# Fitting a nanobody to a ribbon-helix-helix protein

A lone phenylalanine stands out among the leucines and polar side chains of a mostly helical surface on our target, a ribbon-helix-helix domain-containing protein from Kiloniella laminariae. A script mutated a nanobody directed at this surface, building each variant on the best design so far, called the template. All structures and all effects on binding were computed, not measured.

Target sequence: MPDTEVRKRSITIAGHRTSFTLEEAFWQQLRLVAQAEEISINRLVEKIDKTREGNLSSALRIFVLNRLLEQQEKQDSHV

Starting nanobody: QVQLQESGGGLVQAGGSLRLSCAASGNTFSERIYGWYRQAPGKEREFVAAIFPGGLTVYADSVKGRFTISRDNAKNTVYLQMNSLKPEDTAVYYCASSVRKYWGQGTQVTVSS

Residues are numbered sequentially along each chain, not by an antibody scheme.

In the starting model, the nanobody's Phe52, Leu56 and Val58, all in the binding loop CDR2, gathered around target Phe26. In CDR1, Ile33 lay against target Leu68 and Leu69, while Arg32 formed a salt bridge with target Asp76. CDR3 ran alongside target Leu69, Gln72, Glu73 and Asp76.

## 1. Tyr59Phe and Ser98Gly

Placed in the starting design, Tyr59Phe and Ser98Gly seemed favorable to predicted binding. In CDR3, Ser98 had rested on target Glu73. Glycine only grazed that residue and Leu69, while the binder's Lys101 and Tyr102 settled against Glu73. Position 59 in CDR2 made no lasting contact either way. Glycine may have let the loop fit more closely, though neither mutation was tested alone. This variant became the template.

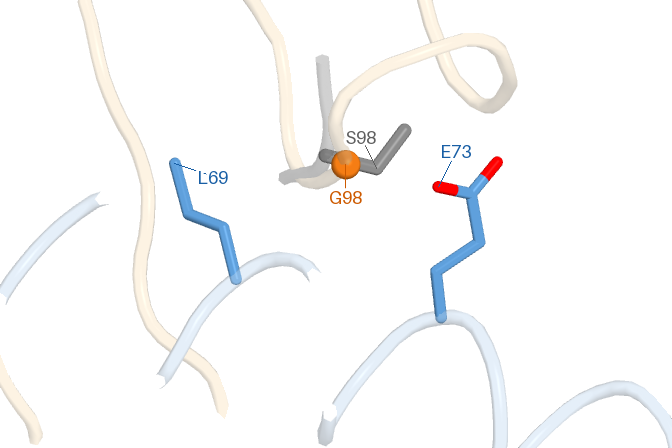
Ser98Gly beside target Leu69 and Glu73, with the old side chain in gray, the new residue in orange and the target in blue. Throughout, dashed lines are the polar contacts of just the one model drawn; only those that persist from model to model count as bonds in the text.

## 2. Leu56Val and Ser97Thr

With Leu56Val and Ser97Thr, the binder was predicted to grip the target worse. Leu56 had covered target Thr4, Glu23 and Phe26, and the shorter valine no longer reached Glu23. In CDR3, threonine preserved serine's hydrogen bonds to target Gln72. That makes lost reach at 56 the likelier cause. Neither mutation was kept.

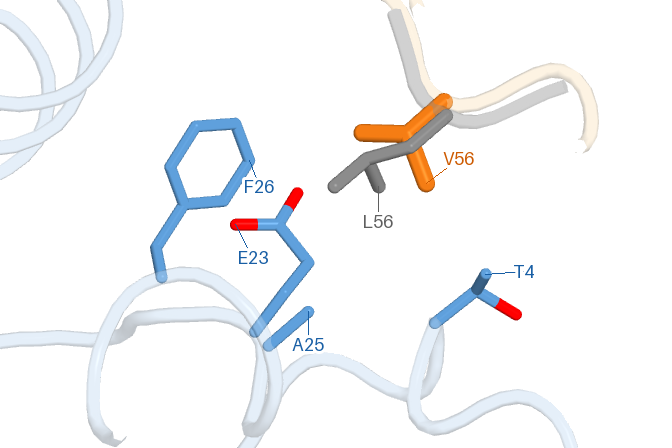
Leu56Val with target Thr4, Glu23, Ala25 and Phe26.

## 3. Phe52Leu and Val99Ile

Next came Phe52Leu with Val99Ile. Computed verdict: neutral. Leu52 held target Phe26 but gave up Leu65 and Leu68, while the binder's Val58 picked up target Ile62 and Leu65. In CDR3, Ile99 stayed on target Leu69 and traded packing against Glu70 for Glu73. The binder's Ser97 and Lys101 lost backbone hydrogen bonds. Gains and losses may have cancelled, and the template stood.

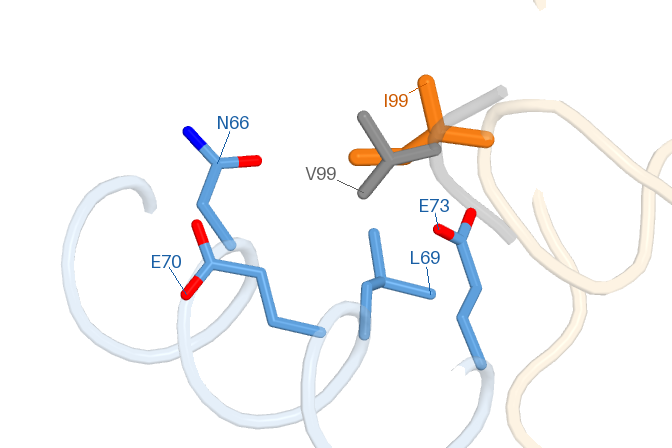
Val99Ile with target Asn66, Leu69, Glu70 and Glu73.

## 4. Val99Gly

Val99Gly, placed in the template, appeared unfavorable to modelled binding. Valine had leaned on target Leu69 and Glu70 and made a backbone hydrogen bond to Glu73. Glycine merely skimmed the helix, and the binder's Ser97 lost its hydrogen bonds to target Gln72. A branched hydrophobic side chain here probably steadies CDR3, and valine stayed.

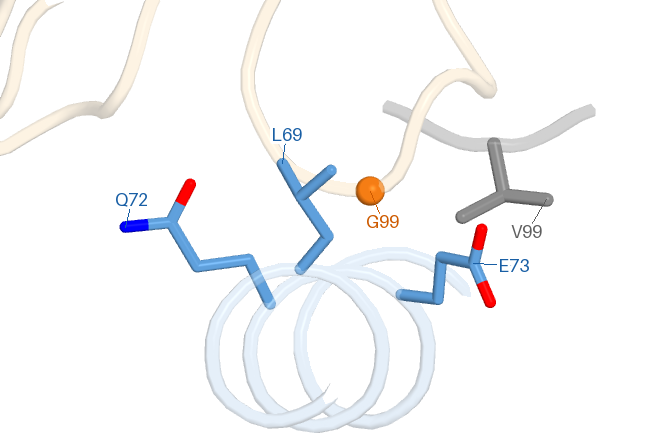
Val99Gly near target Leu69, Gln72 and Glu73, with the old binder laid onto the new pose.

## 5. Arg32Glu

With Arg32Glu, the predicted grip was far worse. Arginine had lain along target Gln72 and paired with Asp76, but glutamate found no stable partner. The pose shifted, and the binder's Ile33 lost its hold on target Leu68 and Gln72. Putting a negative charge near an aspartate plausibly turned attraction into repulsion. The mutation was dropped.

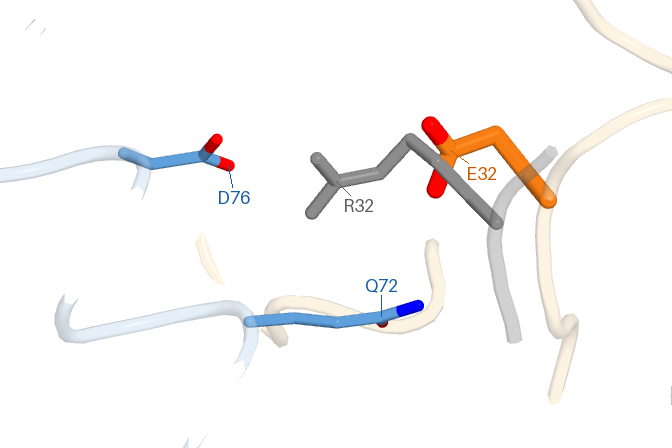
Arg32Glu with target Gln72 and Asp76.

## 6. Ile33Ser

Ile33Ser was assessed alone. Predicted verdict: a large loss. Isoleucine had sat against target Leu68 and Leu69, with a backbone hydrogen bond to Gln72. The serine variant could not be placed reliably, so its contacts are unknown. A small polar group is presumably a poor cover for those leucines. The template kept isoleucine.

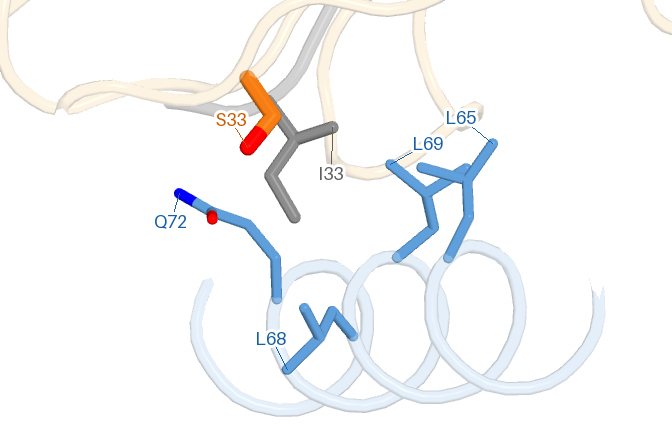
Ile33Ser with target Leu65, Leu68, Leu69 and Gln72.

## 7. Lys101His

In this template, Lys101His seemed inconsequential for computed binding. Histidine reproduced lysine's contacts in CDR3, resting on target Glu73 and making a backbone hydrogen bond to it. A backbone bond needs no particular side chain, which may explain the tolerance. The template did not change.

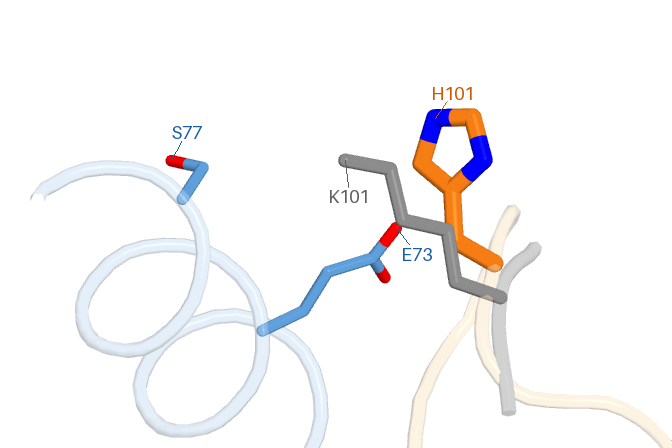
Lys101His with target Glu73 and Ser77.

## 8. Ile33Trp and Gly54Phe

With Ile33Trp and Gly54Phe, the binder was expected to hold the target far less well. Again no trustworthy pose emerged. Tryptophan may be too bulky for isoleucine's place against target Leu68 and Leu69. However, Gly54 in CDR2, which had made no lasting contact, also acquired a large ring and could share the blame. Both were discarded.

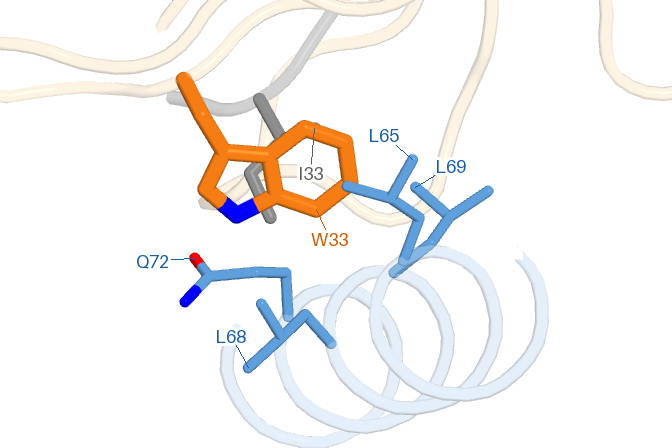
Ile33Trp with target Leu65, Leu68, Leu69 and Gln72.

## 9. Phe52Leu and Gly54Asn

Phe52Leu was paired with Gly54Asn. Modelled verdict: a gain. As in variant 3, Leu52 kept target Phe26 and released Leu65 and Leu68, while the binder's Val58 reached target Ile62 and Leu65. Asn54 brushed target Thr4 and Ala25, and the binder's Tyr102 left target Glu73. The smaller leucine may have let Val58 move in, but that same rearrangement accompanied a neutral result earlier, so leucine cannot take sole credit. Both mutations entered the template.

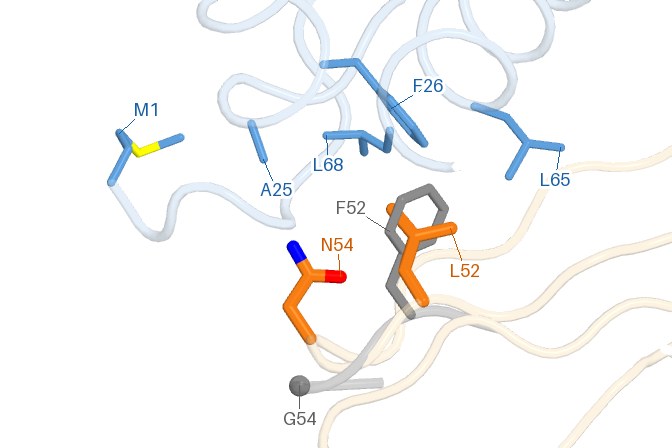
Phe52Leu and Gly54Asn with target Met1, Ala25, Phe26, Leu65 and Leu68.

## 10. Tyr34Gln and Arg100Gly

Tyr34Gln and Arg100Gly, placed in the new template, looked unfavorable to predicted binding. Position 34 in CDR1 had no persistent contact before or after. In CDR3, glycine lost only arginine's faint touch on target Glu73, and the binder's Ile33 even gained target Leu65. The contacts do not readily explain this loss. Neither mutation was retained.

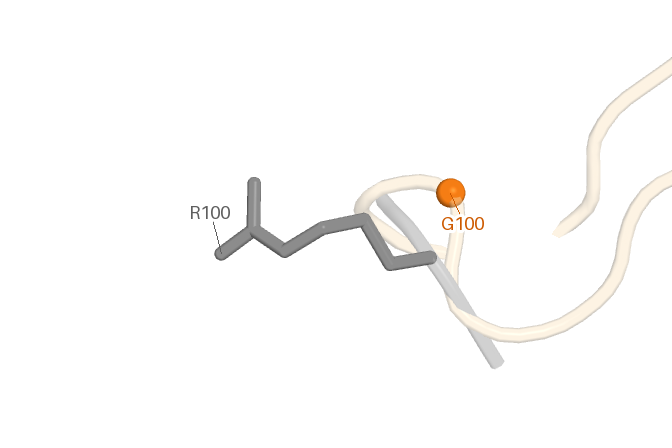
Arg100Gly, with no target residue close enough to be drawn.

## 11. Leu56Pro

With Leu56Pro, the modelled grip weakened. Like valine, proline kept target Thr4 and Phe26 but lost Glu23. A new hydrogen bond from the binder's Asn54 to target Asp3 apparently did not compensate. This again suggests that leucine's reach matters, although proline could also strain the loop. Leucine remained.

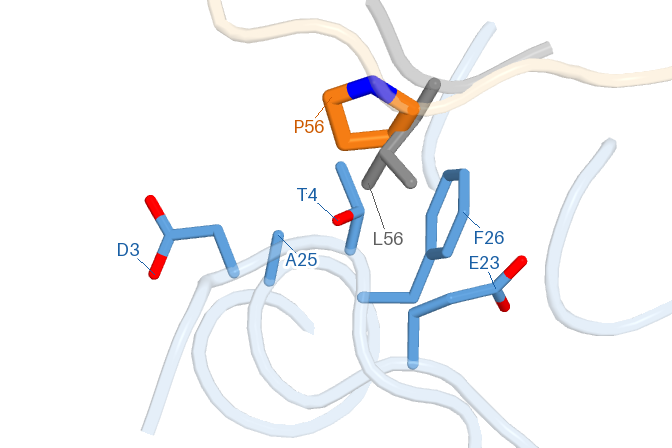
Leu56Pro with target Asp3, Thr4, Glu23, Ala25 and Phe26.

## 12. Tyr34Gln and Lys101Arg

Tyr34Gln was then tried with Lys101Arg. Computed verdict: a loss. Lysine had grazed target Ser77, and arginine added only glancing contact with Glu73 and Asp76. Gln34 stayed off the target, but CDR1 contacts changed: the binder's Arg32 left target Gln72 as Glu31 and Ile33 gained contacts there. Both Gln34 variants fared worse, hinting that tyrosine supports the loop, though neither isolated it. The template stood.

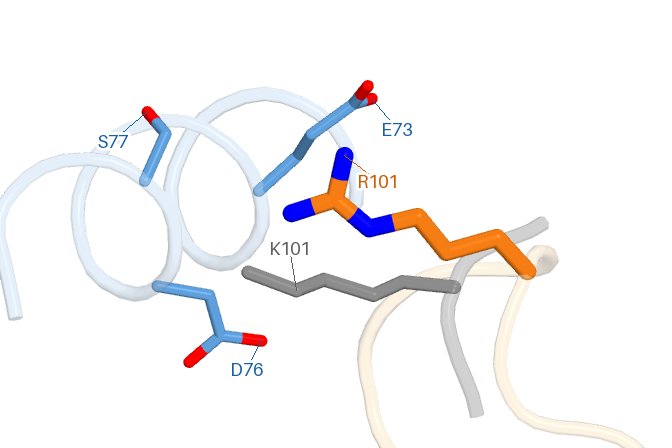
Lys101Arg with target Glu73, Asp76 and Ser77.

## 13. Val58Ile and Gly98Glu

With Val58Ile and Gly98Glu, the binder was predicted to grip far worse. Ile58 kept valine's target partners, Phe26, Arg61, Ile62 and Leu65. Glu98, however, pressed on target Gln72 and brought its negative charge close to Asp76, and the binder's Arg32 lost both residues. Repulsion and crowding at 98 are the likelier culprits. The pair was rejected.

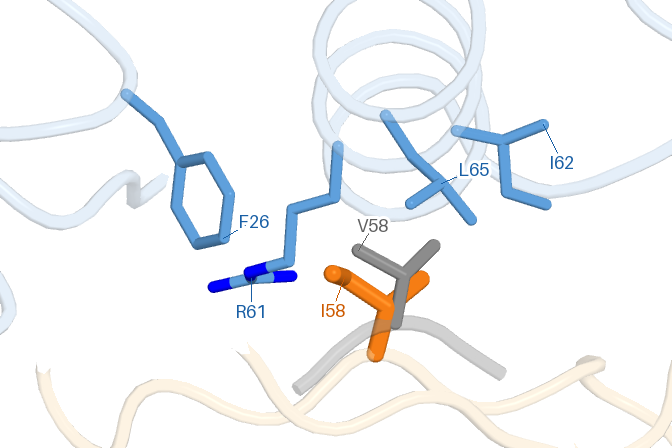
Val58Ile with target Phe26, Arg61, Ile62 and Leu65.

## 14. Arg32Thr

Arg32Thr seemed unfavorable to computed binding. The short, uncharged threonine scarcely reached target Gln72 and could not replace the salt bridge to Asp76. The binder's Leu52 also slipped off target Phe26. Together with the glutamate result, this suggests that the site rewards arginine's length and positive charge. Arginine stayed.

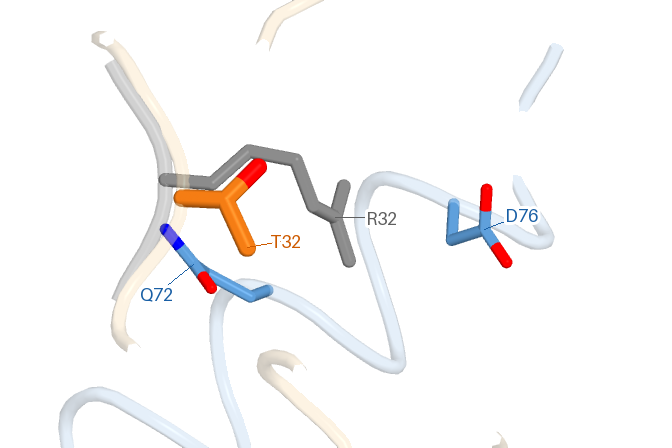
Arg32Thr with target Gln72 and Asp76.

## 15. Lys101His

Lys101His was assessed again, now alongside Leu52 and Asn54. Predicted verdict: a gain. Position 101 itself only exchanged a light touch on target Ser77 for one on Glu73, but its neighbor Arg100 gained a salt bridge to that glutamate. The benefit was therefore probably indirect. The same mutation had been neutral in variant 7, a reminder that its surroundings matter. His101 joined the template.

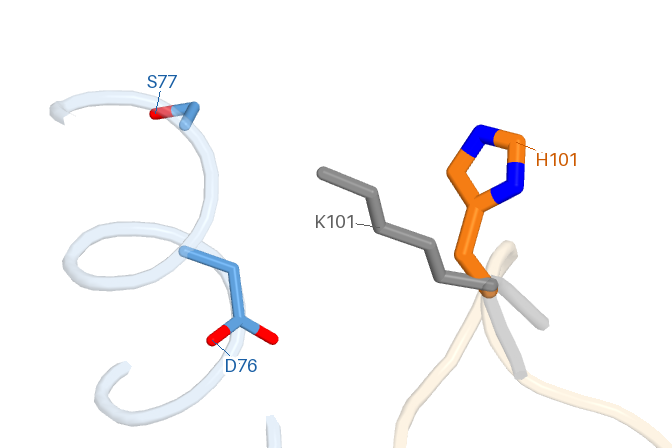
Lys101His with target Asp76 and Ser77.

## 16. Leu56Arg

Leu56Arg, placed in that template, appeared strongly unfavorable to modelled binding. Arginine kept only target Thr4, losing Glu23 and Phe26. The binder's Leu52 also lost target Phe26, and Val58 lost target Ile62 and Leu65, although CDR3 gained some contacts. A charged group seems to have disrupted the hydrophobic cluster, even with a glutamate nearby to pair with. It was not kept.

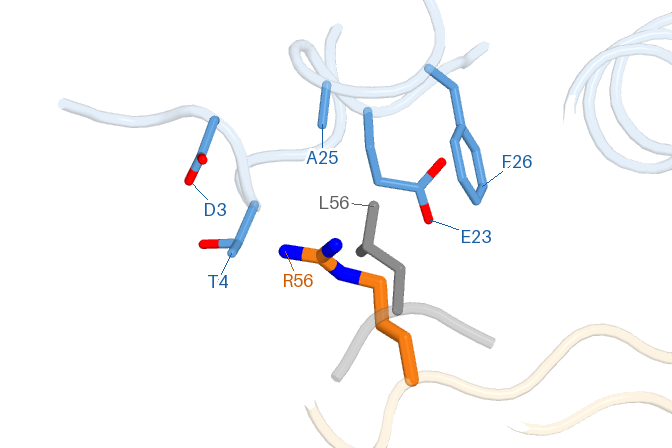
Leu56Arg with target Asp3, Thr4, Glu23, Ala25 and Phe26.

## 17. Leu52Tyr and Gly98Gln

With Leu52Tyr and Gly98Gln, the expected grip was much weaker. Tyrosine reached beyond target Phe26 to Leu65 and Leu68, as phenylalanine once had, while the binder's Val58 lost target Ile62 and Leu65. Gln98 lay on target Glu73 and hydrogen-bonded to Asp76, but the binder's Arg100 lost its backbone bond to Glu73. Either larger side chain may have made contacts at its neighbors' expense. Neither was carried forward.

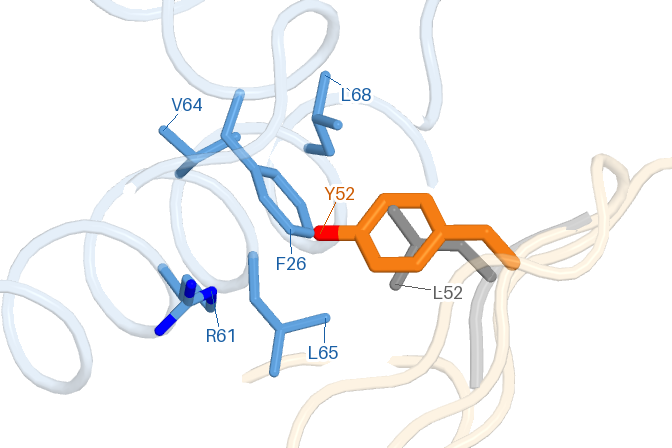
Leu52Tyr with target Phe26, Arg61, Val64, Leu65 and Leu68.

## 18. Arg100Pro and His101Lys

Arg100Pro was combined with His101Lys. Computed verdict: a large loss. Proline gave up all of arginine's interactions with target Glu73, and Lys101 only skimmed Glu73, Asp76 and Ser77. The binder's Ser97 and Val99 also lost backbone hydrogen bonds. Proline lacks both a charge and a backbone NH, so it plausibly unseated the loop, though undoing His101 probably contributed. The template was unchanged.

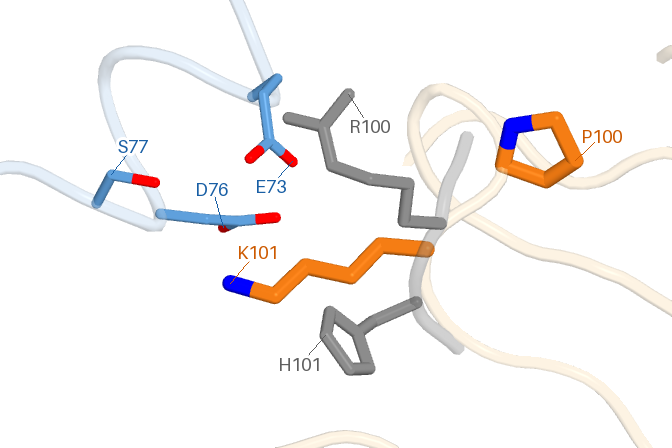
Arg100Pro and His101Lys near target Glu73, Asp76 and Ser77, with the old binder laid onto the new pose.

## The resulting design

The best design was variant 15, carrying Phe52Leu, Gly54Asn, Tyr59Phe, Ser98Gly and Lys101His. Its predicted binding was far better than that of the starting nanobody, and its interface was modelled with confidence.

Final nanobody: QVQLQESGGGLVQAGGSLRLSCAASGNTFSERIYGWYRQAPGKEREFVAAILPNGLTVFADSVKGRFTISRDNAKNTVYLQMNSLKPEDTAVYYCASGVRHYWGQGTQVTVSS

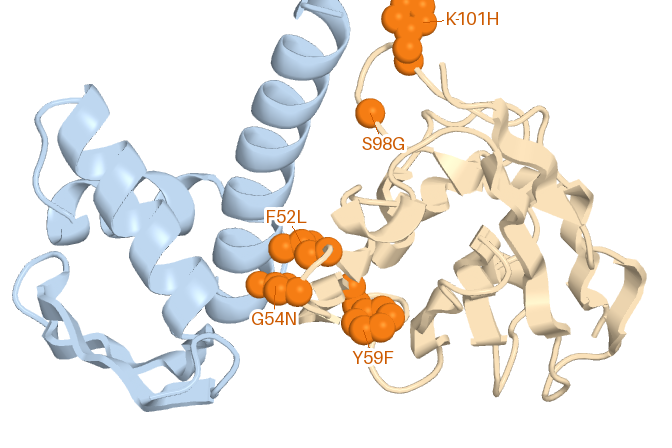
The whole final complex, with the target in pale blue, the binder in pale orange and side chains that differ from the start as orange spheres.

## What this target wants

The predictions favor medium-sized aliphatic side chains over the target's hydrophobic surface: binder Ile33 on Leu68 and Leu69, binder Leu52 and Leu56 on Phe26, and binder Val58 spanning Phe26, Arg61, Ile62 and Leu65. The binder's Phe47 and Ala50 add packing, and its Asp61 hydrogen-bonds to target Asn55 and Ser58, but these were never varied.

At the acidic end of the site, the models favor arginine at binder position 32 for target Asp76, and probably at 100 for target Glu73. CDR3 did best with glycine at 98, a branched hydrophobic residue at 99 and histidine at 101, hydrogen-bonding to target Gln72 and Glu73.

The predictions argue against shortening or reversing the charge of binder Arg32, making position 33 small and polar, shortening or charging Leu56, and stripping the side chain from 99. On the weaker evidence of paired mutations, they also discourage tryptophan at 33, glutamine at 34, long polar or acidic side chains at 98, and glycine or proline at 100.